# Nanobody designs against an acidic helix of a nucleotidyl transferase domain

A phenylalanine stands out among the aspartates and glutamates of a helix on the target, a polymerase nucleotidyl transferase domain-containing protein from candidate bacterial phyla. All structures and binding outcomes here are computed, not measured.

Target: MTVQDKLKTEKAREIIRGGNLTYVGMFGSFAKGLQNKKSDVDILFNYNKDKKFSLFDMVDIQEQFEELLGRKVDFVPINGIKKEIKEEVLNSVIDIYGQR

Starting nanobody: QVQLVESGGGLVRPGGSLRLSCAASGSDFSGYFYGWYRQAPGKQRELVARITKSGRAAYADSVKGRFTISRDNAKNAVYLQMNSLKPEDTAVYYCNAGKGPGSDENYWGQGTQVTVSS

Numbering is sequential along each chain, not by an antibody scheme. At the start, binder L47, R50 and A58 surround target F56, and R50 pairs with target D60. In binder CDR2, T52 and S54 hydrogen-bond to target E63, R56 pairs with target E63 and E66, and K53 with target E67. Each design modifies the parent, the best design so far.

## F to Y at position 33, Y to F at position 59

Swapped into the parent, these changes boost predicted binding, and both carry forward. In CDR1, Y33 still lies against target D60 and E63 and adds a hydrogen bond to the D60 backbone. Binder F59 only grazes target L55 and F56, so the new hydroxyl is the likelier, though unproven, cause.

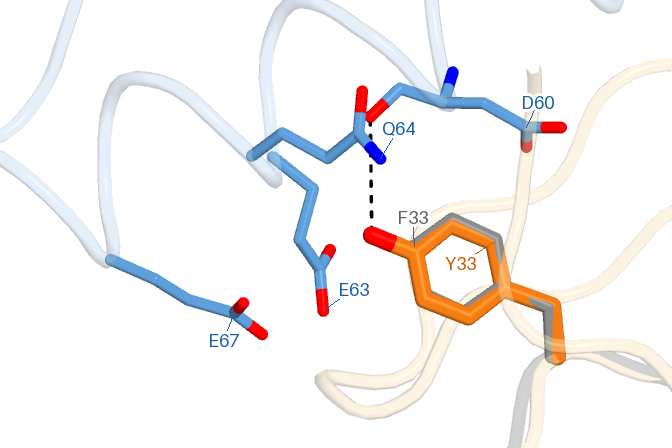
F to Y at position 33 beside target D60, E63, Q64 and E67, with the old side chain gray, the new orange and the target blue. In every panel, a dashed line is a polar contact in that particular model; the text goes by what most predictions agree on, which may be fewer bonds.

## T to E at position 52, K to E at position 53

With both glutamates in place, the modelled binder falls far below the parent and has no reliable pose. Binder T52 and K53 engage target E63 and E67 in the parent, so charge repulsion is a likely reason.

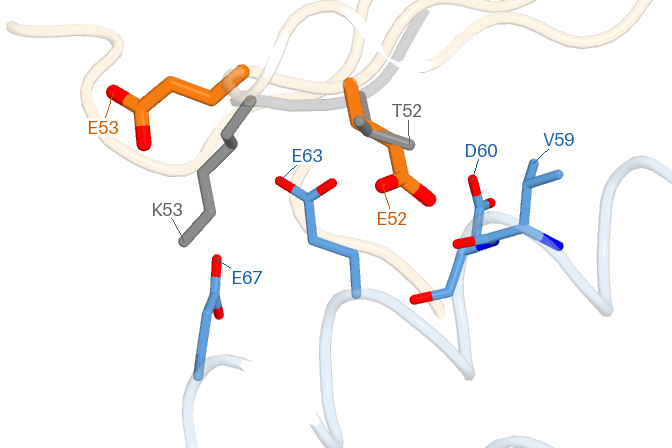
Changes to E52 and E53, laid onto the parent's pose near target E63 and E67.

## Y to K at position 33, R to A at position 56

The model suggests that these changes leave affinity far lower, with the pose uncertain. Lysine lacks the ring that covers target D60 and E63, and alanine cannot form the salt bridges to target E63 and E66.

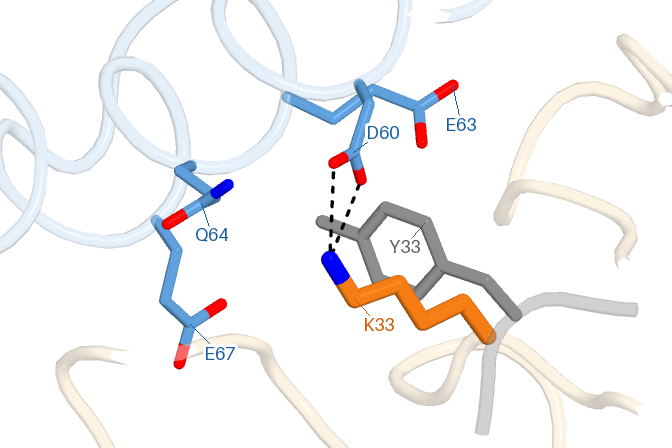
The change to K33 near target D60 and E63.

## K to R at position 53, G to Q at position 102

Per the model, this pair probably lowers affinity sharply, and no dependable pose emerges. Arginine keeps the charge facing target E67. In CDR3, the parent's G102 bonds backbone to backbone with target G18, an approach glutamine may obstruct.

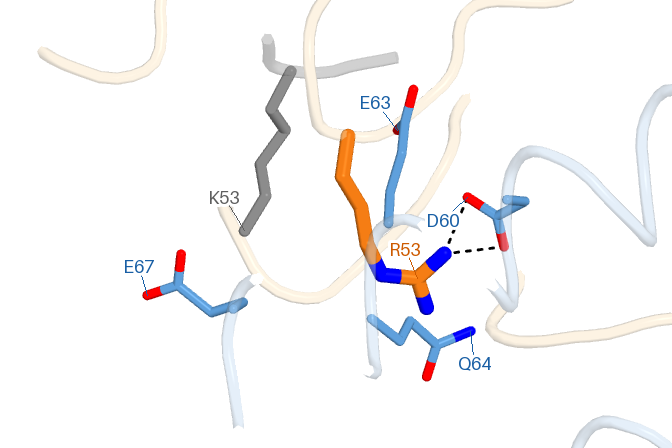
The change to R53 near target E63 and E67.

## K to M at position 53, G to Q at position 102

These changes severely impair predicted binding and leave the binder's placement unclear. Methionine cannot form the salt bridge to target E67. Binder Q102 recurs from the previous design, making it suspect without isolating it.

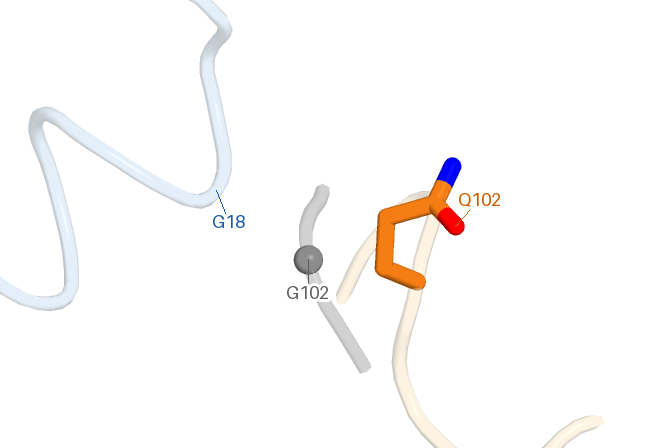
The change to Q102, laid onto the parent's pose beside target G18.

## Y to H at position 33, S to G at position 54

With H33 and G54, the binder is predicted to underperform the parent badly, without a settled pose. Histidine offers target D60 and E63 a smaller ring, and glycine lacks the hydroxyl that bonds to E63.

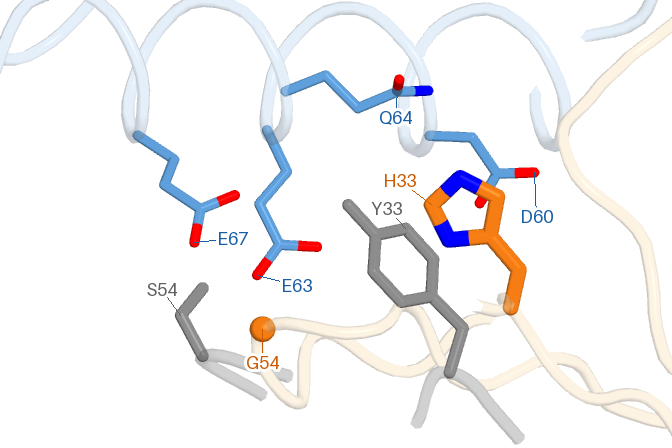
Changes to H33 and G54 near target D60 and E63.

## R to T at position 50, T to V at position 52

The model suggests much lower affinity and cannot place the binder reliably. Threonine lacks arginine's reach over target F56 and its charge for D60. Valine mimics binder T52 in shape but has no hydroxyl for target E63.

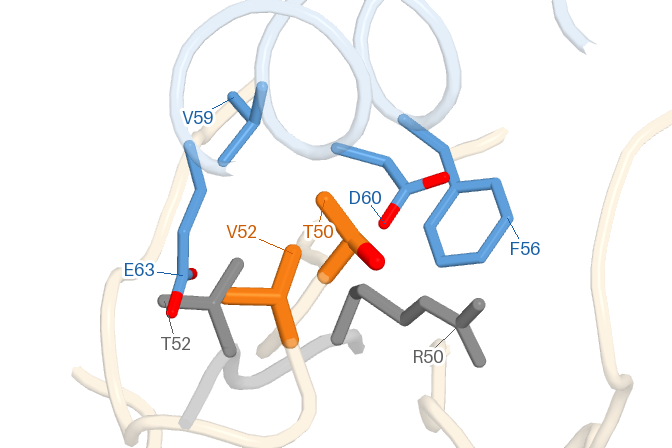
Changes to T50 and V52 near target F56, V59, D60 and E63.

## G to L at position 100, G to E at position 102

Per the model, replacing both glycines probably lowers affinity greatly, and the pose is unresolved. In the parent, G100 skims target D60 and Q64 while G102 bonds to target G18. Side chains here may crowd or reshape CDR3.

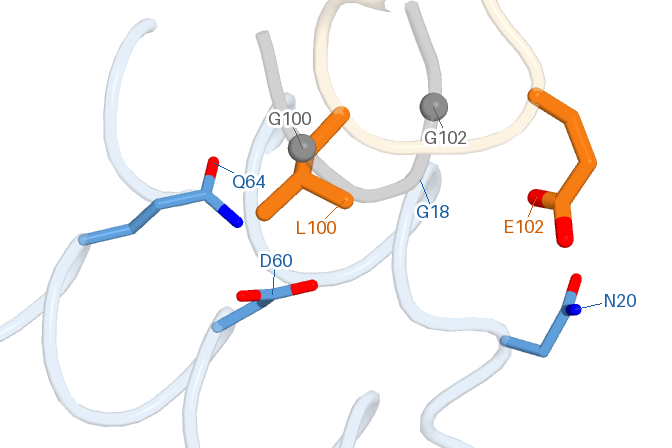
Changes to L100 and E102 near target G18, N20, D60 and Q64.

## K to T at position 53, R to L at position 56

Introduced into the parent, these changes greatly weaken predicted binding, leaving no trustworthy pose. Both remove positive charge, so the loss of salt bridges to target E63, E66 and E67 is a plausible cause.

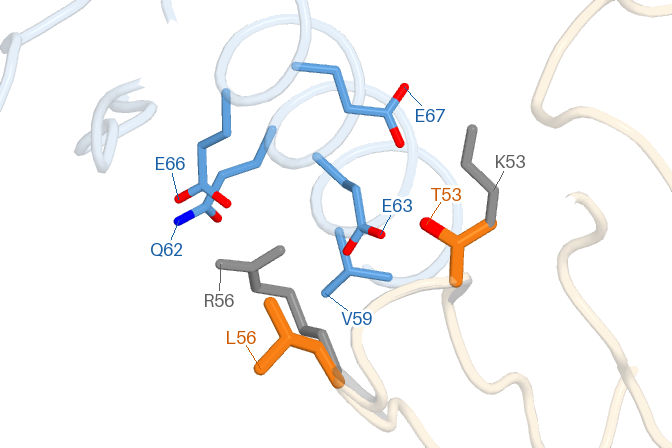
Changes to T53 and L56, laid onto the parent's pose near target E63, E66 and E67.

## Y to W at position 33, S to I at position 54

With W33 and I54, the modelled binder trails the parent by far and docks ambiguously. Both changes add bulk near target E63 and remove hydroxyls that bond to target D60 or E63; either effect could matter.

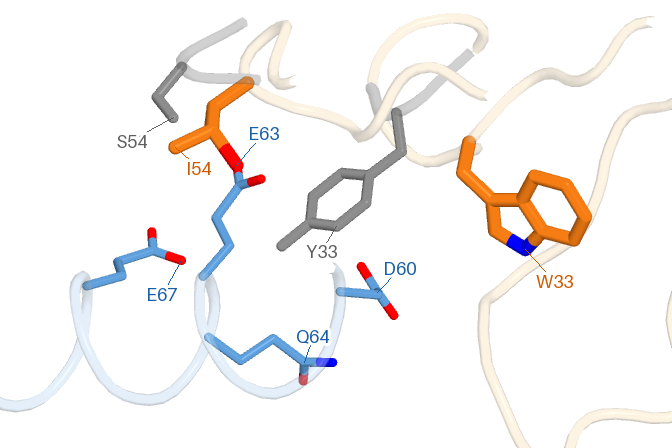
Changes to W33 and I54 near target D60 and E63.

## R to K at position 56, A to T at position 57

The model suggests that these changes leave affinity far higher, and both carry forward. Binder K56 keeps the salt bridges to target E63 and E66 and the contact with Q62, but no longer rests on V59, which binder T57 now brushes. These small shifts do not explain so large a gain.

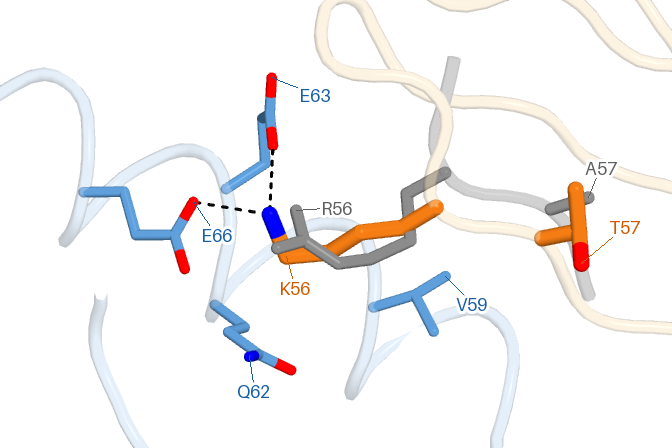
Changes to K56 and T57 near target V59, Q62, E63 and E66.

## K to R at position 99, D to S at position 104

Per the model, this pair probably lowers affinity. Binder position 99 loses its backbone hydrogen bond to target Q64, although binder P101 now leans on Q64. Position 104 makes no lasting contact either way, so the lost bond may be responsible.

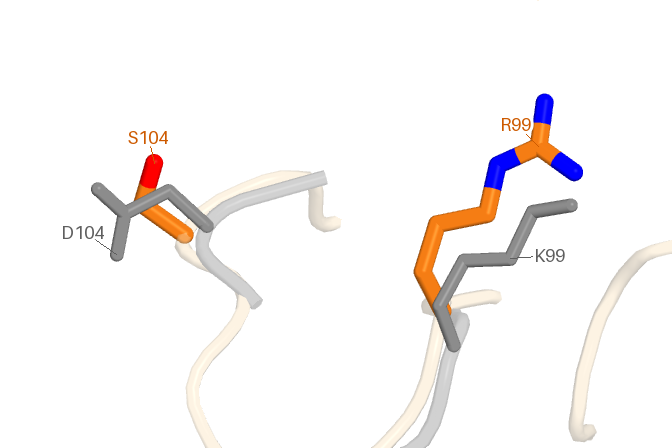
Changes to R99 and S104, with no target residue close enough to draw.

## K to Y at position 53, G to T at position 102

Swapped into the parent, these changes sharply impair predicted binding, and the pose becomes doubtful. Tyrosine removes the charge paired with target E67, while branched threonine may fit poorly where glycine grazes target G18.

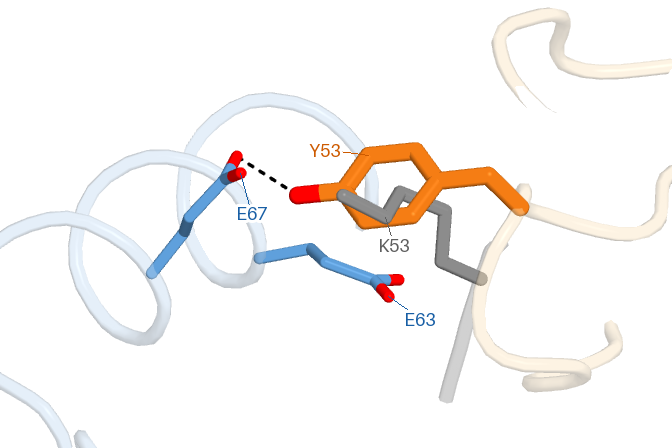
The change to Y53 near target E63 and E67.

## T to G at position 52, G to A at position 102

With G52 and A102, the binder is expected to fall well short of the parent, with no clear pose. Glycine gives up threonine's contact with target V59 and its bond to E63. Even alanine might also disturb the loop near target G18.

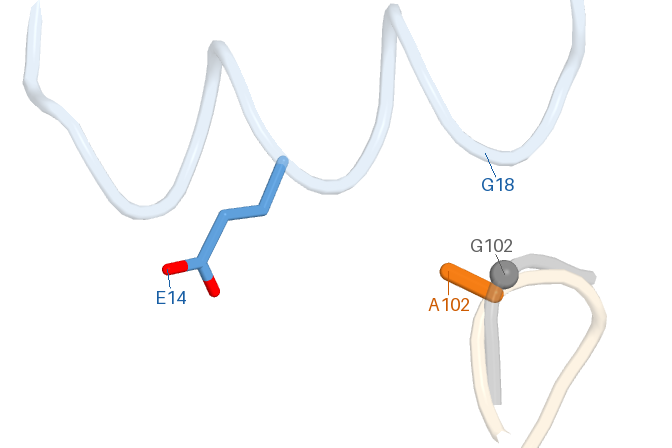
The change to A102, laid onto the parent's pose near target E14 and G18.

## K to Y at position 53, A to Y at position 58

The model suggests that two tyrosines leave affinity far lower and the placement uncertain. Binder A58 nestles against target L55, F56 and V59, where a ring probably lacks room. The charge facing target E67 also disappears.

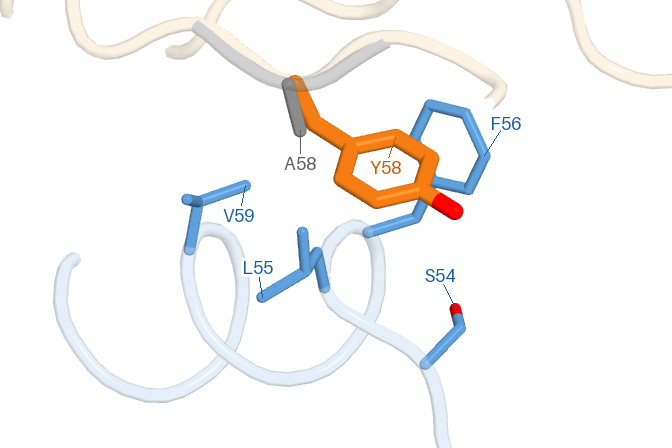
The change to Y58, laid onto the parent's pose near target L55, F56 and V59.

## K to R at position 53, S to K at position 54

Per the model, these changes probably lower affinity steeply. Binder R53 still pairs with target E67, and both new residues make backbone bonds to target E63. However, E63 loses the serine hydroxyl, its salt bridge with binder K56 and its packing with binder Y33, while binder P101 loses its bond to target Q64. Extra positive charge apparently cannot compensate.

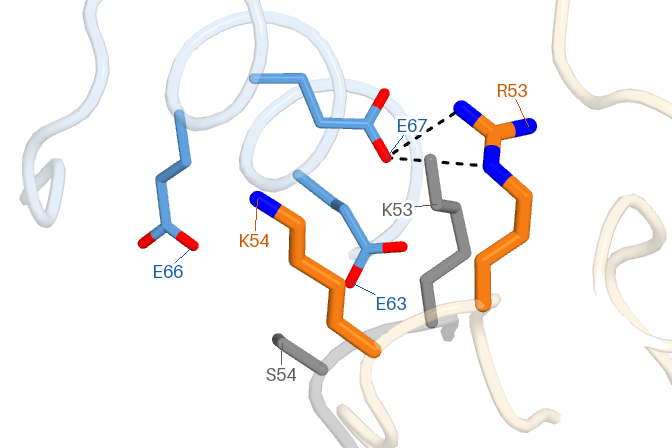
Changes to R53 and K54 near target E63, E66 and E67.

## G to S at position 31, D to S at position 104

Added to the parent, these serines boost predicted binding, and both carry forward. Binder S31 only brushes target E67, and S104 makes no lasting contact. Binder Y33 gains packing with target Q64 and E67 and a hydrogen bond to E67, while binder K53 loses its salt bridge. The benefit may therefore be indirect.

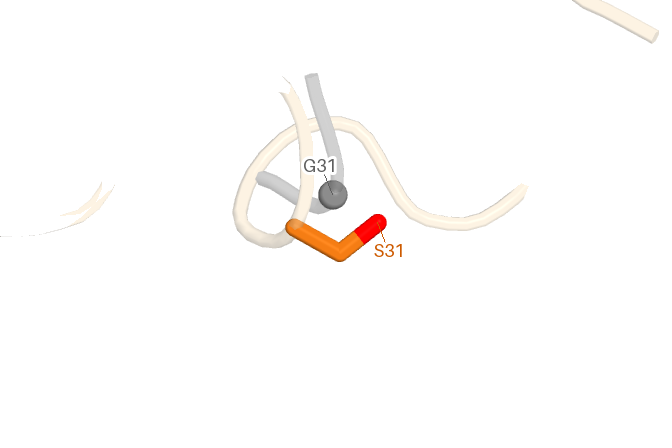
The change to S31, with no target residue close enough to draw.

## Y to F at position 33, K to V at position 56

With F33 and V56, the modelled binder greatly underperforms the parent and lacks a credible pose. Phenylalanine cannot make tyrosine's hydrogen bonds to target Q64 and E67, nor can valine pair with target E63 and E66. The starting binder docks with F33, hinting that valine contributes.

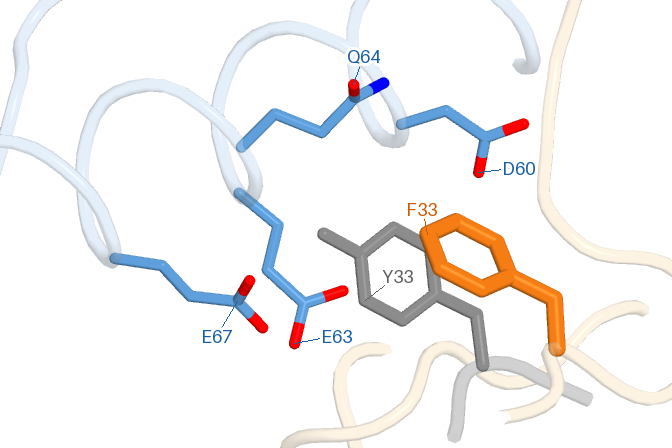
The change to F33 near target D60, E63, Q64 and E67.

## What this target wants

The best design is the one that adds S31 and S104 to the earlier Y33, F59, K56 and T57. Its modelled interface is confident, and its predicted binding is far better than at the start.

Final nanobody: QVQLVESGGGLVRPGGSLRLSCAASGSDFSSYYYGWYRQAPGKQRELVARITKSGKTAFADSVKGRFTISRDNAKNAVYLQMNSLKPEDTAVYYCNAGKGPGSSENYWGQGTQVTVSS

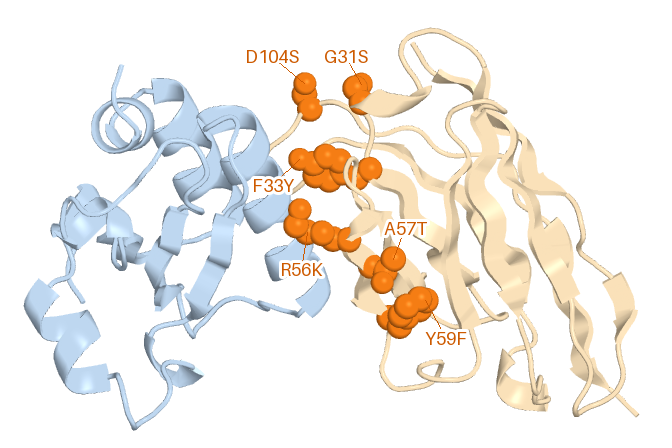
The final complex, with the target pale blue, the binder pale orange and side chains that differ from the start as orange spheres.

The predictions favor well-placed hydroxyls and positive charges along the acidic helix: binder T52 and S54 for target E63, binder R50 for target D60, and binder K56 for target E63 and E66. Binder Y33 supplies both a ring and hydrogen bonds. Binder K53 lies against target E63 and E67, though its salt bridge appears dispensable.

Around target F56, they favor hydrophobic binder L47, long R50 and small A58. In CDR3, they favor backbone bonds from K99 and P101 to target Q64, with glycines at binder positions 100 and 102.

They disfavor acids facing the helix, lost hydroxyls, neutral residues at binder positions 50 and 56, and added bulk at 54, 58 or the CDR3 glycines. Because every design pairs two changes, each single-position preference remains an inference.